The target is a flavodoxin-like domain-containing protein from a Bacillota bacterium.

Target sequence: MSCGVVYFSRDNNTKAGAEYLASVKYAVLVRLVEEKPCSFLGGVWKALFRKASRLTGRPWEEVRDCEELYLLTPVWAGSSTPAMNAFLQKADFTGKLVTIITFQADPNLSGSSKTHAQIKAAVEQKGGRVAAAYACHGGGLGVFAGKDYIEEQIMRILQQANNTD

Starting minibinder sequence: SKEAEKTLKKLKKKFKKLEKRAEKKDENFDERLMEYFSAVKNGEDPKVLDSMSDEQREVLISFYDEFSSLIDEAKEFLEEMEEEEEEEKQ

Computed backbone of the complex, before any changes:
């Protein structure tokens, strides 16, 4: 079964989670890169209003043949990020089983369920199934929480996924 | 509704004005604001302030307060709109 990990990261938190997950799952690792990086302020308010940015390349083609996808994104202002929104708009999820993992600065993980619902709806509208959605605590915007801390959260998620048949 | 759309446009204009004001401060202001925002959200000591003058700190913190308040206002409004849309679909 071919597995893909698609992520957006402005700091190192989501990136660390995605890299570790891809190494454990032997997955194709795809980073979403915006054609024109926006400022912090710009990124936050655009996420709040559910805008989609313009991406370099064709990341949806890099995972087209994957049967399993992990989508990893920070949560900005209680919402998905503009880069992830752009991927969700372009990708075809037909025949794919998707797992959602979000990273938040807020240690209470407030807004994660709303963000998960937003991404789930987009995946399902494009023909996919969502196996699960998980929220991780990840330091904050521009602050790295640490590799071990992030990897332990990913390991816990993978253990949970193996126990839900 | 027409009033909801008018309010959305006003909020977006306020965010665009803040973004423009931040761009005019200095080349590192946006990144310092991000670091301050993150420290506050994590309940951590905002170490970005250690290298700043008292005047620079006051400007950054005031800007953070304004931006954070606008985010909260927009979130509250957007949640009200989503509740209305779900009721209409039922």
């Amino acid at each position: 079964m071919s597995c893909g990990v698609v992520y957006f990261s402005r700091d190192n938190n989501t990136k660390a989670g995605a890299e570790y997950l891809a190494s454990v799952k032997y997955a194709v690792l795809v980073r979403l890169v915006e054609e024109k990086p926006c400022s912090f302020l710009g990124g936050v308010w655009k996420a709040l209003f559910r805008k989609a940015s313009r991406l370099t390349g064709r990341p949806w083609e890099e995972v087209r043949d994957c049967e399993e996808l992990y989508l990893l994104t920070p949560v900005w202002a209680g919402s998905s990020t503009p880069a992830m929104n752009a991927f969700l708009q372009k990708a075809d999820f037909t025949g794919k089983l998707v797992t959602i993992i979000t990273f938040q600065a807020d240690p209470n993980l407030s807004g994660s369920s709303k963000t998960h619902a937003q991404i789930k709806a987009a995946v399902e509208q494009k023909g996919g199934r969502v196996a699960a959605a998980y929220a991780c605590h990840g330091g904050g915007l521009g602050v790295f929480a640490g590799k071990d801390y992030i990897e332990e959260q990913i390991m816990r998620i993978l253990q949970q996924a193996n126990n839900t048949d | 509704s027409k009033e909801a759309e008018k309010t959305l446009k006003k909020l977006k204009k306020k965010f665009k004005k803040l973004e423009k004001r931040a761009e005019k401060k200095d080349e590192n202001f946006d990144e310092r604001l991000m670091e301050y925002f993150s420290a506050v959200k994590n309940g951590e000591d905002p170490k970005v302030l250690d290298s700043m003058s008292d005047e620079q700190r006051e400007v950054l913190i005031s800007f953070y307060d304004e931006f954070s308040s606008l985010i909260d206002e927009a979130k509250e409004f957007l949640e009200e709109m989503e509740e209305e849309e779900e009721e209409e679909k039922q």

All the structures and binding outcomes here are computed predictions, not measurements.

## Step 1: M34A

We begin with M34A, in the binder's second helix, where Met34 lies against the target's Phe40, Leu141 and Gly142. The variant is predicted to bind about as strongly as the starting design, which remains our baseline. Alanine keeps only the Phe40 contact, so methionine's long reach seems dispensable.

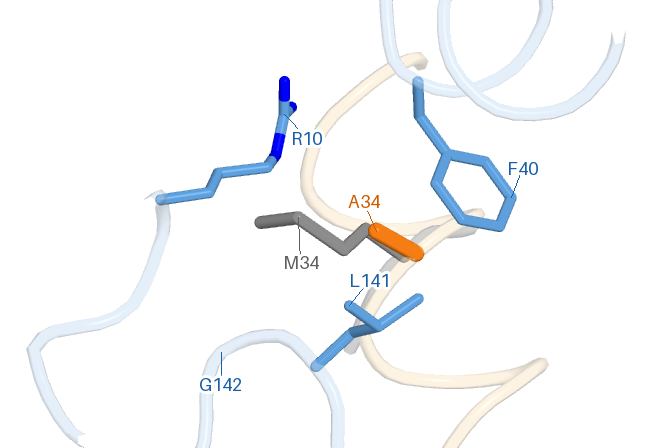
M34A near target Arg10, Phe40, Leu141 and Gly142, with the old side chain gray, the new one orange and the target blue. Only one of the repeated predictions is pictured each time, with dashes for its possible hydrogen bonds; only those that persist from model to model count as bonds in the text.

## Step 2: L11F

L11F replaces a first-helix leucine that just grazes the target's Phe49. In this model, the binder appears no better or worse at binding, and we keep the baseline. The new ring does settle against Phe49, but the binder's Phe67 and Ile71 lose contacts, perhaps cancelling the gain.

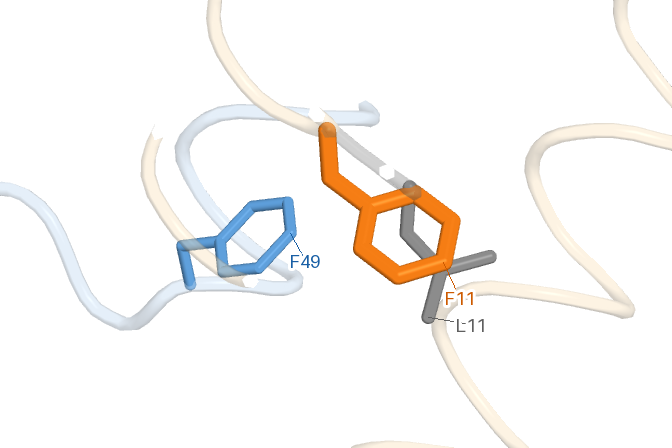
L11F beside target Phe49.

## Step 3: L18A and E82Y

Next come L18A and E82Y. Leu18 brushes the target's Leu41, while Glu82, in the fourth helix, forms salt bridges to the target's Arg50 and Lys114. Together they shift predicted binding sharply for the worse and are dropped. The variant cannot be placed reliably on the target. Losing the charge pairing could explain this, but so could losing leucine's support within the binder.

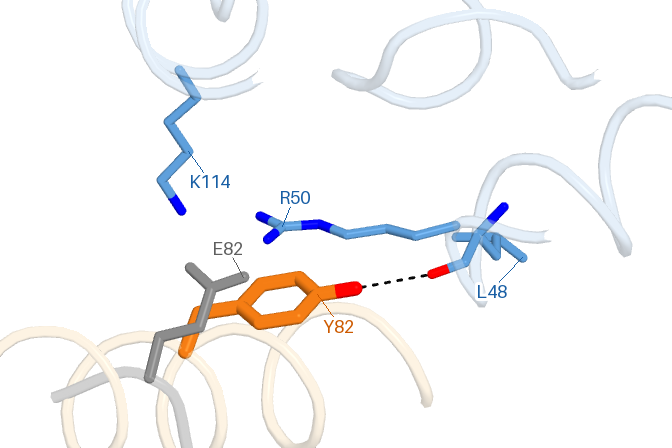
E82Y with target Leu48, Arg50 and Lys114.

## Step 4: S38A

S38A removes a second-helix hydroxyl. Ser38 touches the target's Gly140, Leu141 and Val143 and hydrogen-bonds to the Leu141 backbone. Binding should persist essentially unchanged, so the baseline stands. Alanine retains only the Leu141 contact, suggesting that the hydrogen bond brings little net benefit.

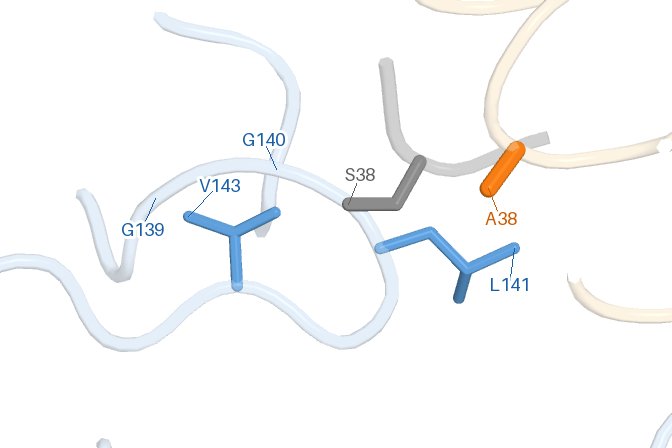
S38A with target Gly139, Gly140, Leu141 and Val143.

## Step 5: F15I and L33F

Now we pair F15I with L33F. The binder's Phe15 rests on the target's Trp45, Leu48 and Phe49, and its Leu33 meets the target's Leu41. Predicted binding is far weaker, and neither replacement stays. No dependable arrangement of the complex emerges. Both residues remain hydrophobic, so shape may be the problem, though we cannot say at which position.

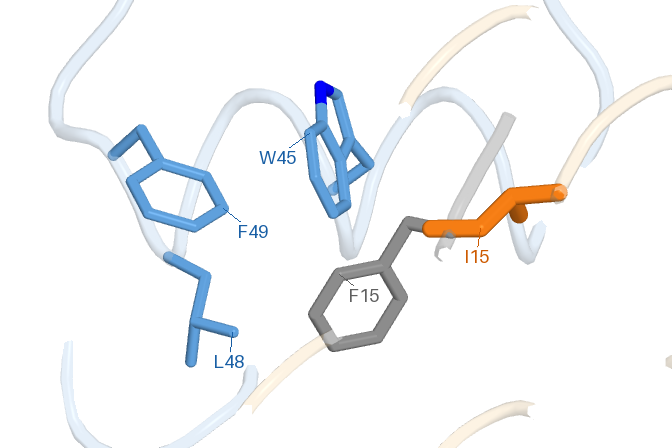
F15I with target Trp45, Leu48 and Phe49.

## Step 6: E19L

E19L replaces a first-helix glutamate that hydrogen-bonds to the target's Ser39 and Trp45. The model leaves this variant much worse at binding, and we set it aside. Leucine touches the target's Leu41 and Gly42 but cannot make those bonds, and the binder's Asp30 also loses its bond to the Leu41 backbone. Nonpolar contact apparently fails to repay the lost polar anchoring.

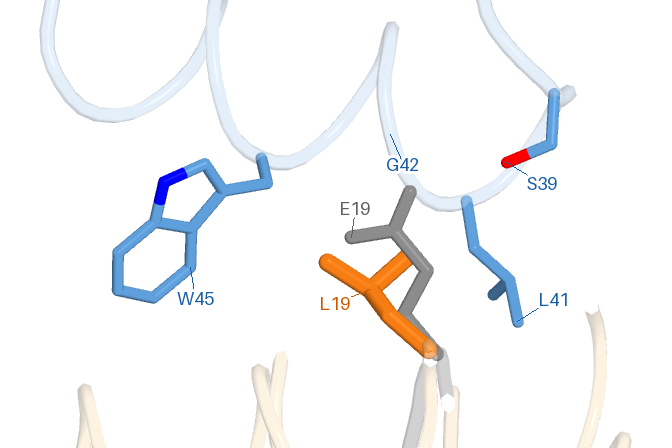
E19L with target Ser39, Leu41, Gly42 and Trp45.

## Step 7: E19Q and D30W

E19Q neutralizes that same glutamate, and D30W accompanies it. In the second helix, Asp30 pairs with the target's Arg10, touches Ser39 and Phe40, and hydrogen-bonds to the backbone of Phe40 and Leu41. Predicted binding falls steeply, so both are discarded. The variant's placement is uncertain. Tryptophan cannot reproduce a compact carboxylate's interactions, but the glutamine may contribute too.

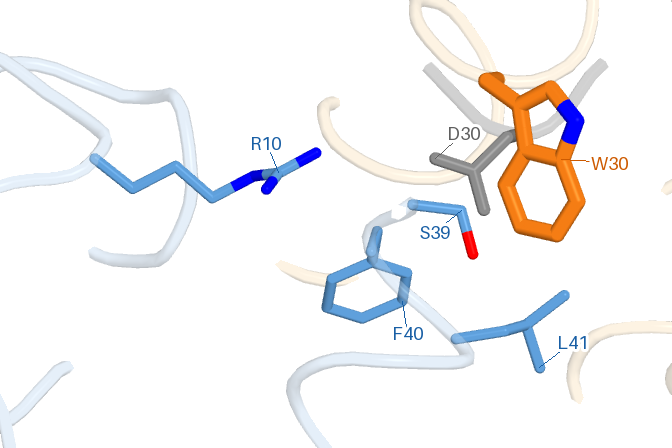
D30W, overlaid on the earlier design's pose, with target Arg10, Ser39, Phe40 and Leu41.

## Step 8: L33V and E82K

L33V shortens the side chain against the target's Leu41, and E82K reverses the charge facing its Arg50 and Lys114. The binder's hold should weaken, and the baseline stays. Val33 only skims Leu41, while Lys82 finds no lasting partner. Looser packing and charge repulsion are both plausible causes.

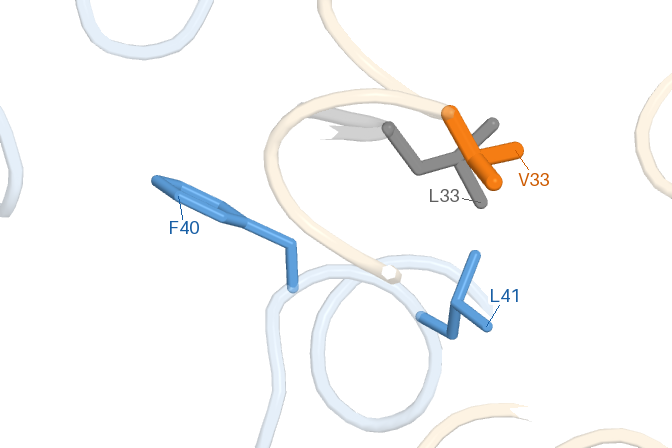
L33V beside target Phe40 and Leu41.

## Step 9: N42S

N42S shrinks a second-helix residue that touches the target's Gly139. The variant is expected to bind about as well as the baseline and is not adopted. Serine meets the target's Ala105 instead, apparently trading one modest loop contact for another.

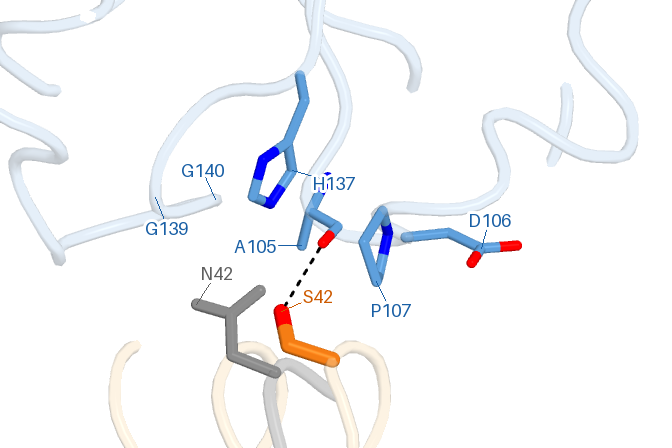
N42S with target Ala105, Asp106, Pro107, His137, Gly139 and Gly140.

## Step 10: M34A and S38A

Here M34A and S38A come together, trimming both side chains that face the target's loop around Leu141. In this model, the binder appears better at binding, and the pair becomes our new baseline.

Ala34 touches the target's Phe40 and Leu141, and Ala38 its Gly140 and Val143. The binder's Glu31 gains a salt bridge to Arg10, and its Asn42 a hydrogen bond to His137. Its Phe15 moves from the target's Leu48 and Phe49 toward Leu41. Neither replacement helped alone, so perhaps both must be small for the helix to settle and form these polar links.

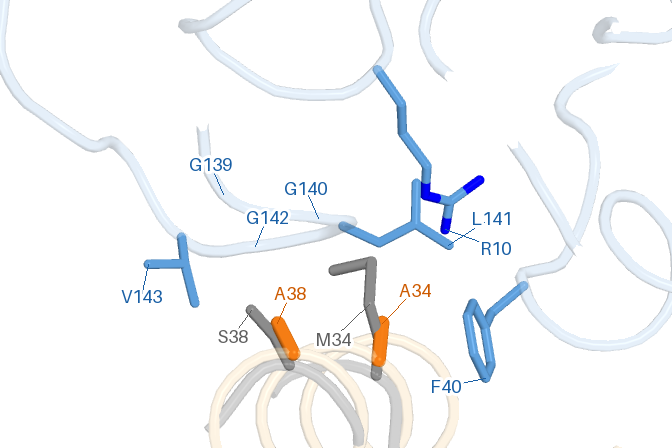
M34A and S38A with target Arg10, Phe40 and the loop from Gly139 to Val143.

## Step 11: F15Y and K75Q

On this baseline we try F15Y and K75Q. Phe15 now contacts the target's Leu41 and Trp45, while Lys75, in the fourth helix, lies along its Leu48 and Ala77. Predicted binding shifts very unfavorably, and both are dropped. The model finds no trustworthy docking. Burying a hydroxyl could be costly, as could losing lysine's reach or charge.

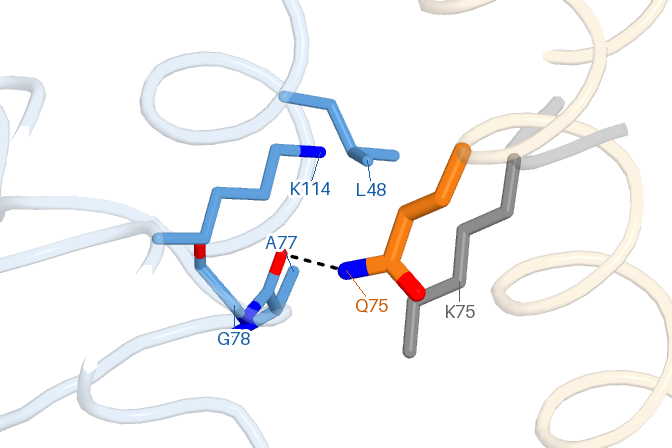
K75Q with target Leu48, Ala77, Gly78 and Lys114.

## Step 12: A74V

A74V enlarges a fourth-helix alanine nestled against the target's Trp45 and Phe49. Binding should weaken greatly, so we keep alanine. Valine touches Leu48 and Phe49 but leaves Trp45, and the binder's Glu31 loses its salt bridge to Arg10. The branched side chain probably needs more room than this spot offers.

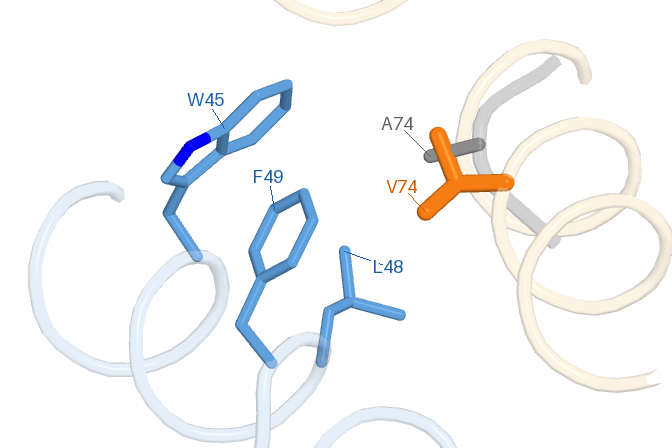
A74V with target Trp45, Leu48 and Phe49.

## Step 13: K75F

K75F puts a ring where lysine runs along the target's Leu48 and Ala77. The variant is predicted to bind far less strongly and is rejected. With no reliable complex, we have no contacts to explain why. The site may prefer a slender, flexible, charged side chain, which would also fit the result with glutamine.

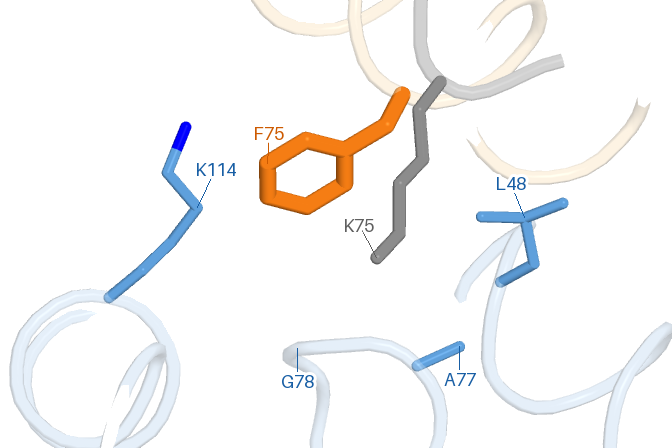
K75F with target Leu48, Ala77, Gly78 and Lys114.

## Step 14: L33Y and F37S

L33Y and F37S alter second-helix residues that both touch the target's Phe40, with Leu33 also reaching Leu41. The modelled binder is much worse at binding, and the baseline holds. Tyr33 keeps only Phe40, Ser37 makes no stable contact, and the binder's Glu31 parts from Arg10. The hydrophobic cradle around Phe40 seems disrupted, by either replacement or both.

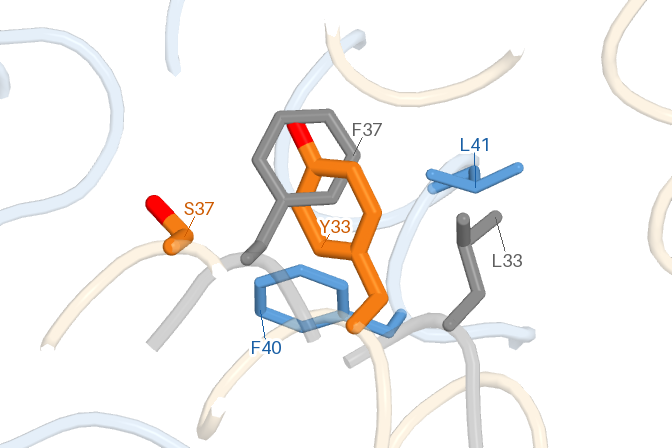
L33Y and F37S beside target Phe40 and Leu41.

## Step 15: E35L and A39P

In the same helix we make E35L and A39P. Glu35 touches the target's Gly142, and Ala39 grazes its Val143. Predicted binding drops sharply, so neither stays. Both new residues lack steady contacts, and the binder shifts, losing its polar links to the target's Arg10 and His137. Proline may distort the helix, although its effect is not separated from leucine's.

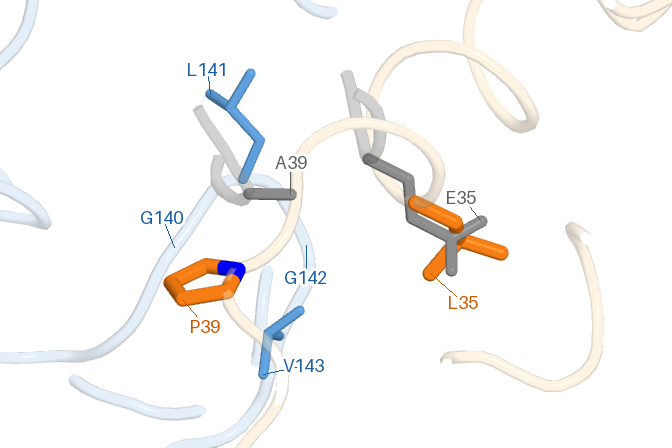
E35L and A39P with target Gly140, Leu141, Gly142 and Val143.

## Step 16: F15M and L70M

F15M and L70M replace binder residues that both meet the target's Trp45, with Phe15 also touching Leu41. The hold on the target should become far weaker, and both are discarded. The complex has no well-defined arrangement. Flexible methionines may support the tryptophan less well, but we cannot apportion the loss.

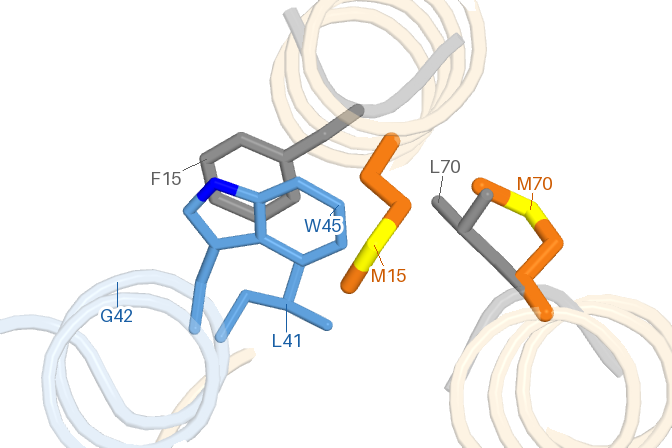
F15M and L70M, overlaid on the earlier design's pose, with target Leu41, Gly42 and Trp45.

## Step 17: K12N

K12N replaces a first-helix lysine that makes only glancing contact with the target's Trp45. The variant is predicted to bind more strongly and becomes the baseline. Asn12 hydrogen-bonds to Trp45, and the binder's Leu11 now rests against that ring. The short amide likely suits the tryptophan's polar edge while letting nonpolar neighbors close in.

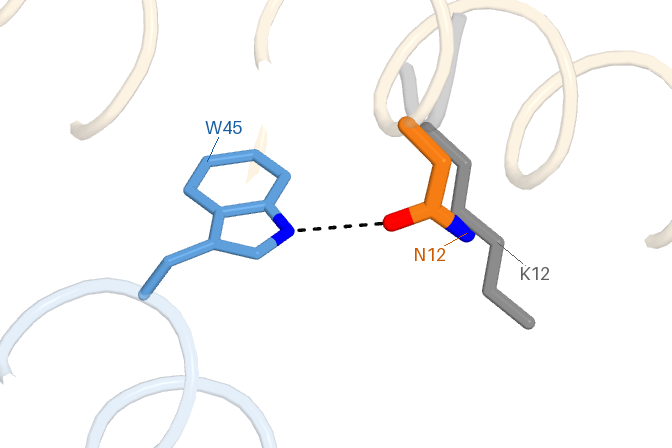
K12N beside target Trp45.

## What the target wants

Our best design carries K12N, M34A and S38A, and its predicted binding is far better than that of the starting design.

Final sequence: SKEAEKTLKKLNKKFKKLEKRAEKKDENFDERLAEYFAAVKNGEDPKVLDSMSDEQREVLISFYDEFSSLIDEAKEFLEEMEEEEEEEKQ

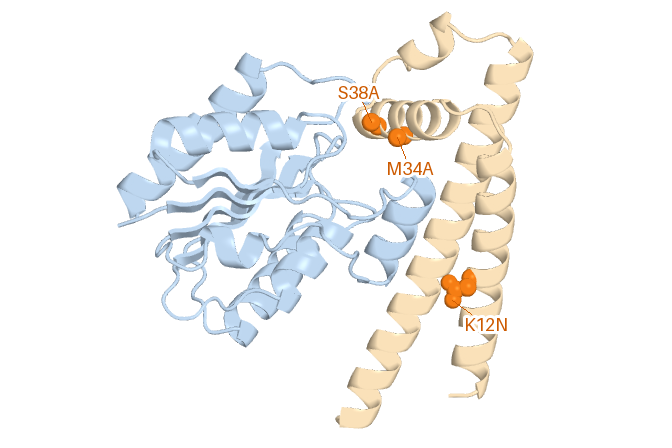
The final complex, with the target pale blue, the binder pale orange and the side chains that differ from the start as orange spheres.

The predictions favor a close hydrophobic fit around the target helix bearing Phe40, Leu41, Val44, Trp45, Leu48 and Phe49. The binder's Leu33 and Phe37 cradle Phe40, while Leu11, Phe15 and Leu70 surround Trp45. Its Leu8, Phe67, Leu78 and the long chain of Lys75 cover the rest. Small side chains are favored at binder position 74, and at 34 and 38 together.

Around this core, the predictions favor matched polar partners. The binder's Asp30 and Glu31 pair with the target's Arg10, Glu82 with Arg50, Asn12 with Trp45 and Asn42 with His137. Glu19 is worth keeping given the result with leucine, although it is not among the final design's contacts.

The clearest things to avoid are valine at 74, phenylalanine at 75 and leucine at 19, each very costly to predicted binding on its own. Replacing Phe15, Asp30, Leu33, Phe37 or Glu82, or putting proline in the second helix, also looks risky, though that evidence comes only from paired replacements.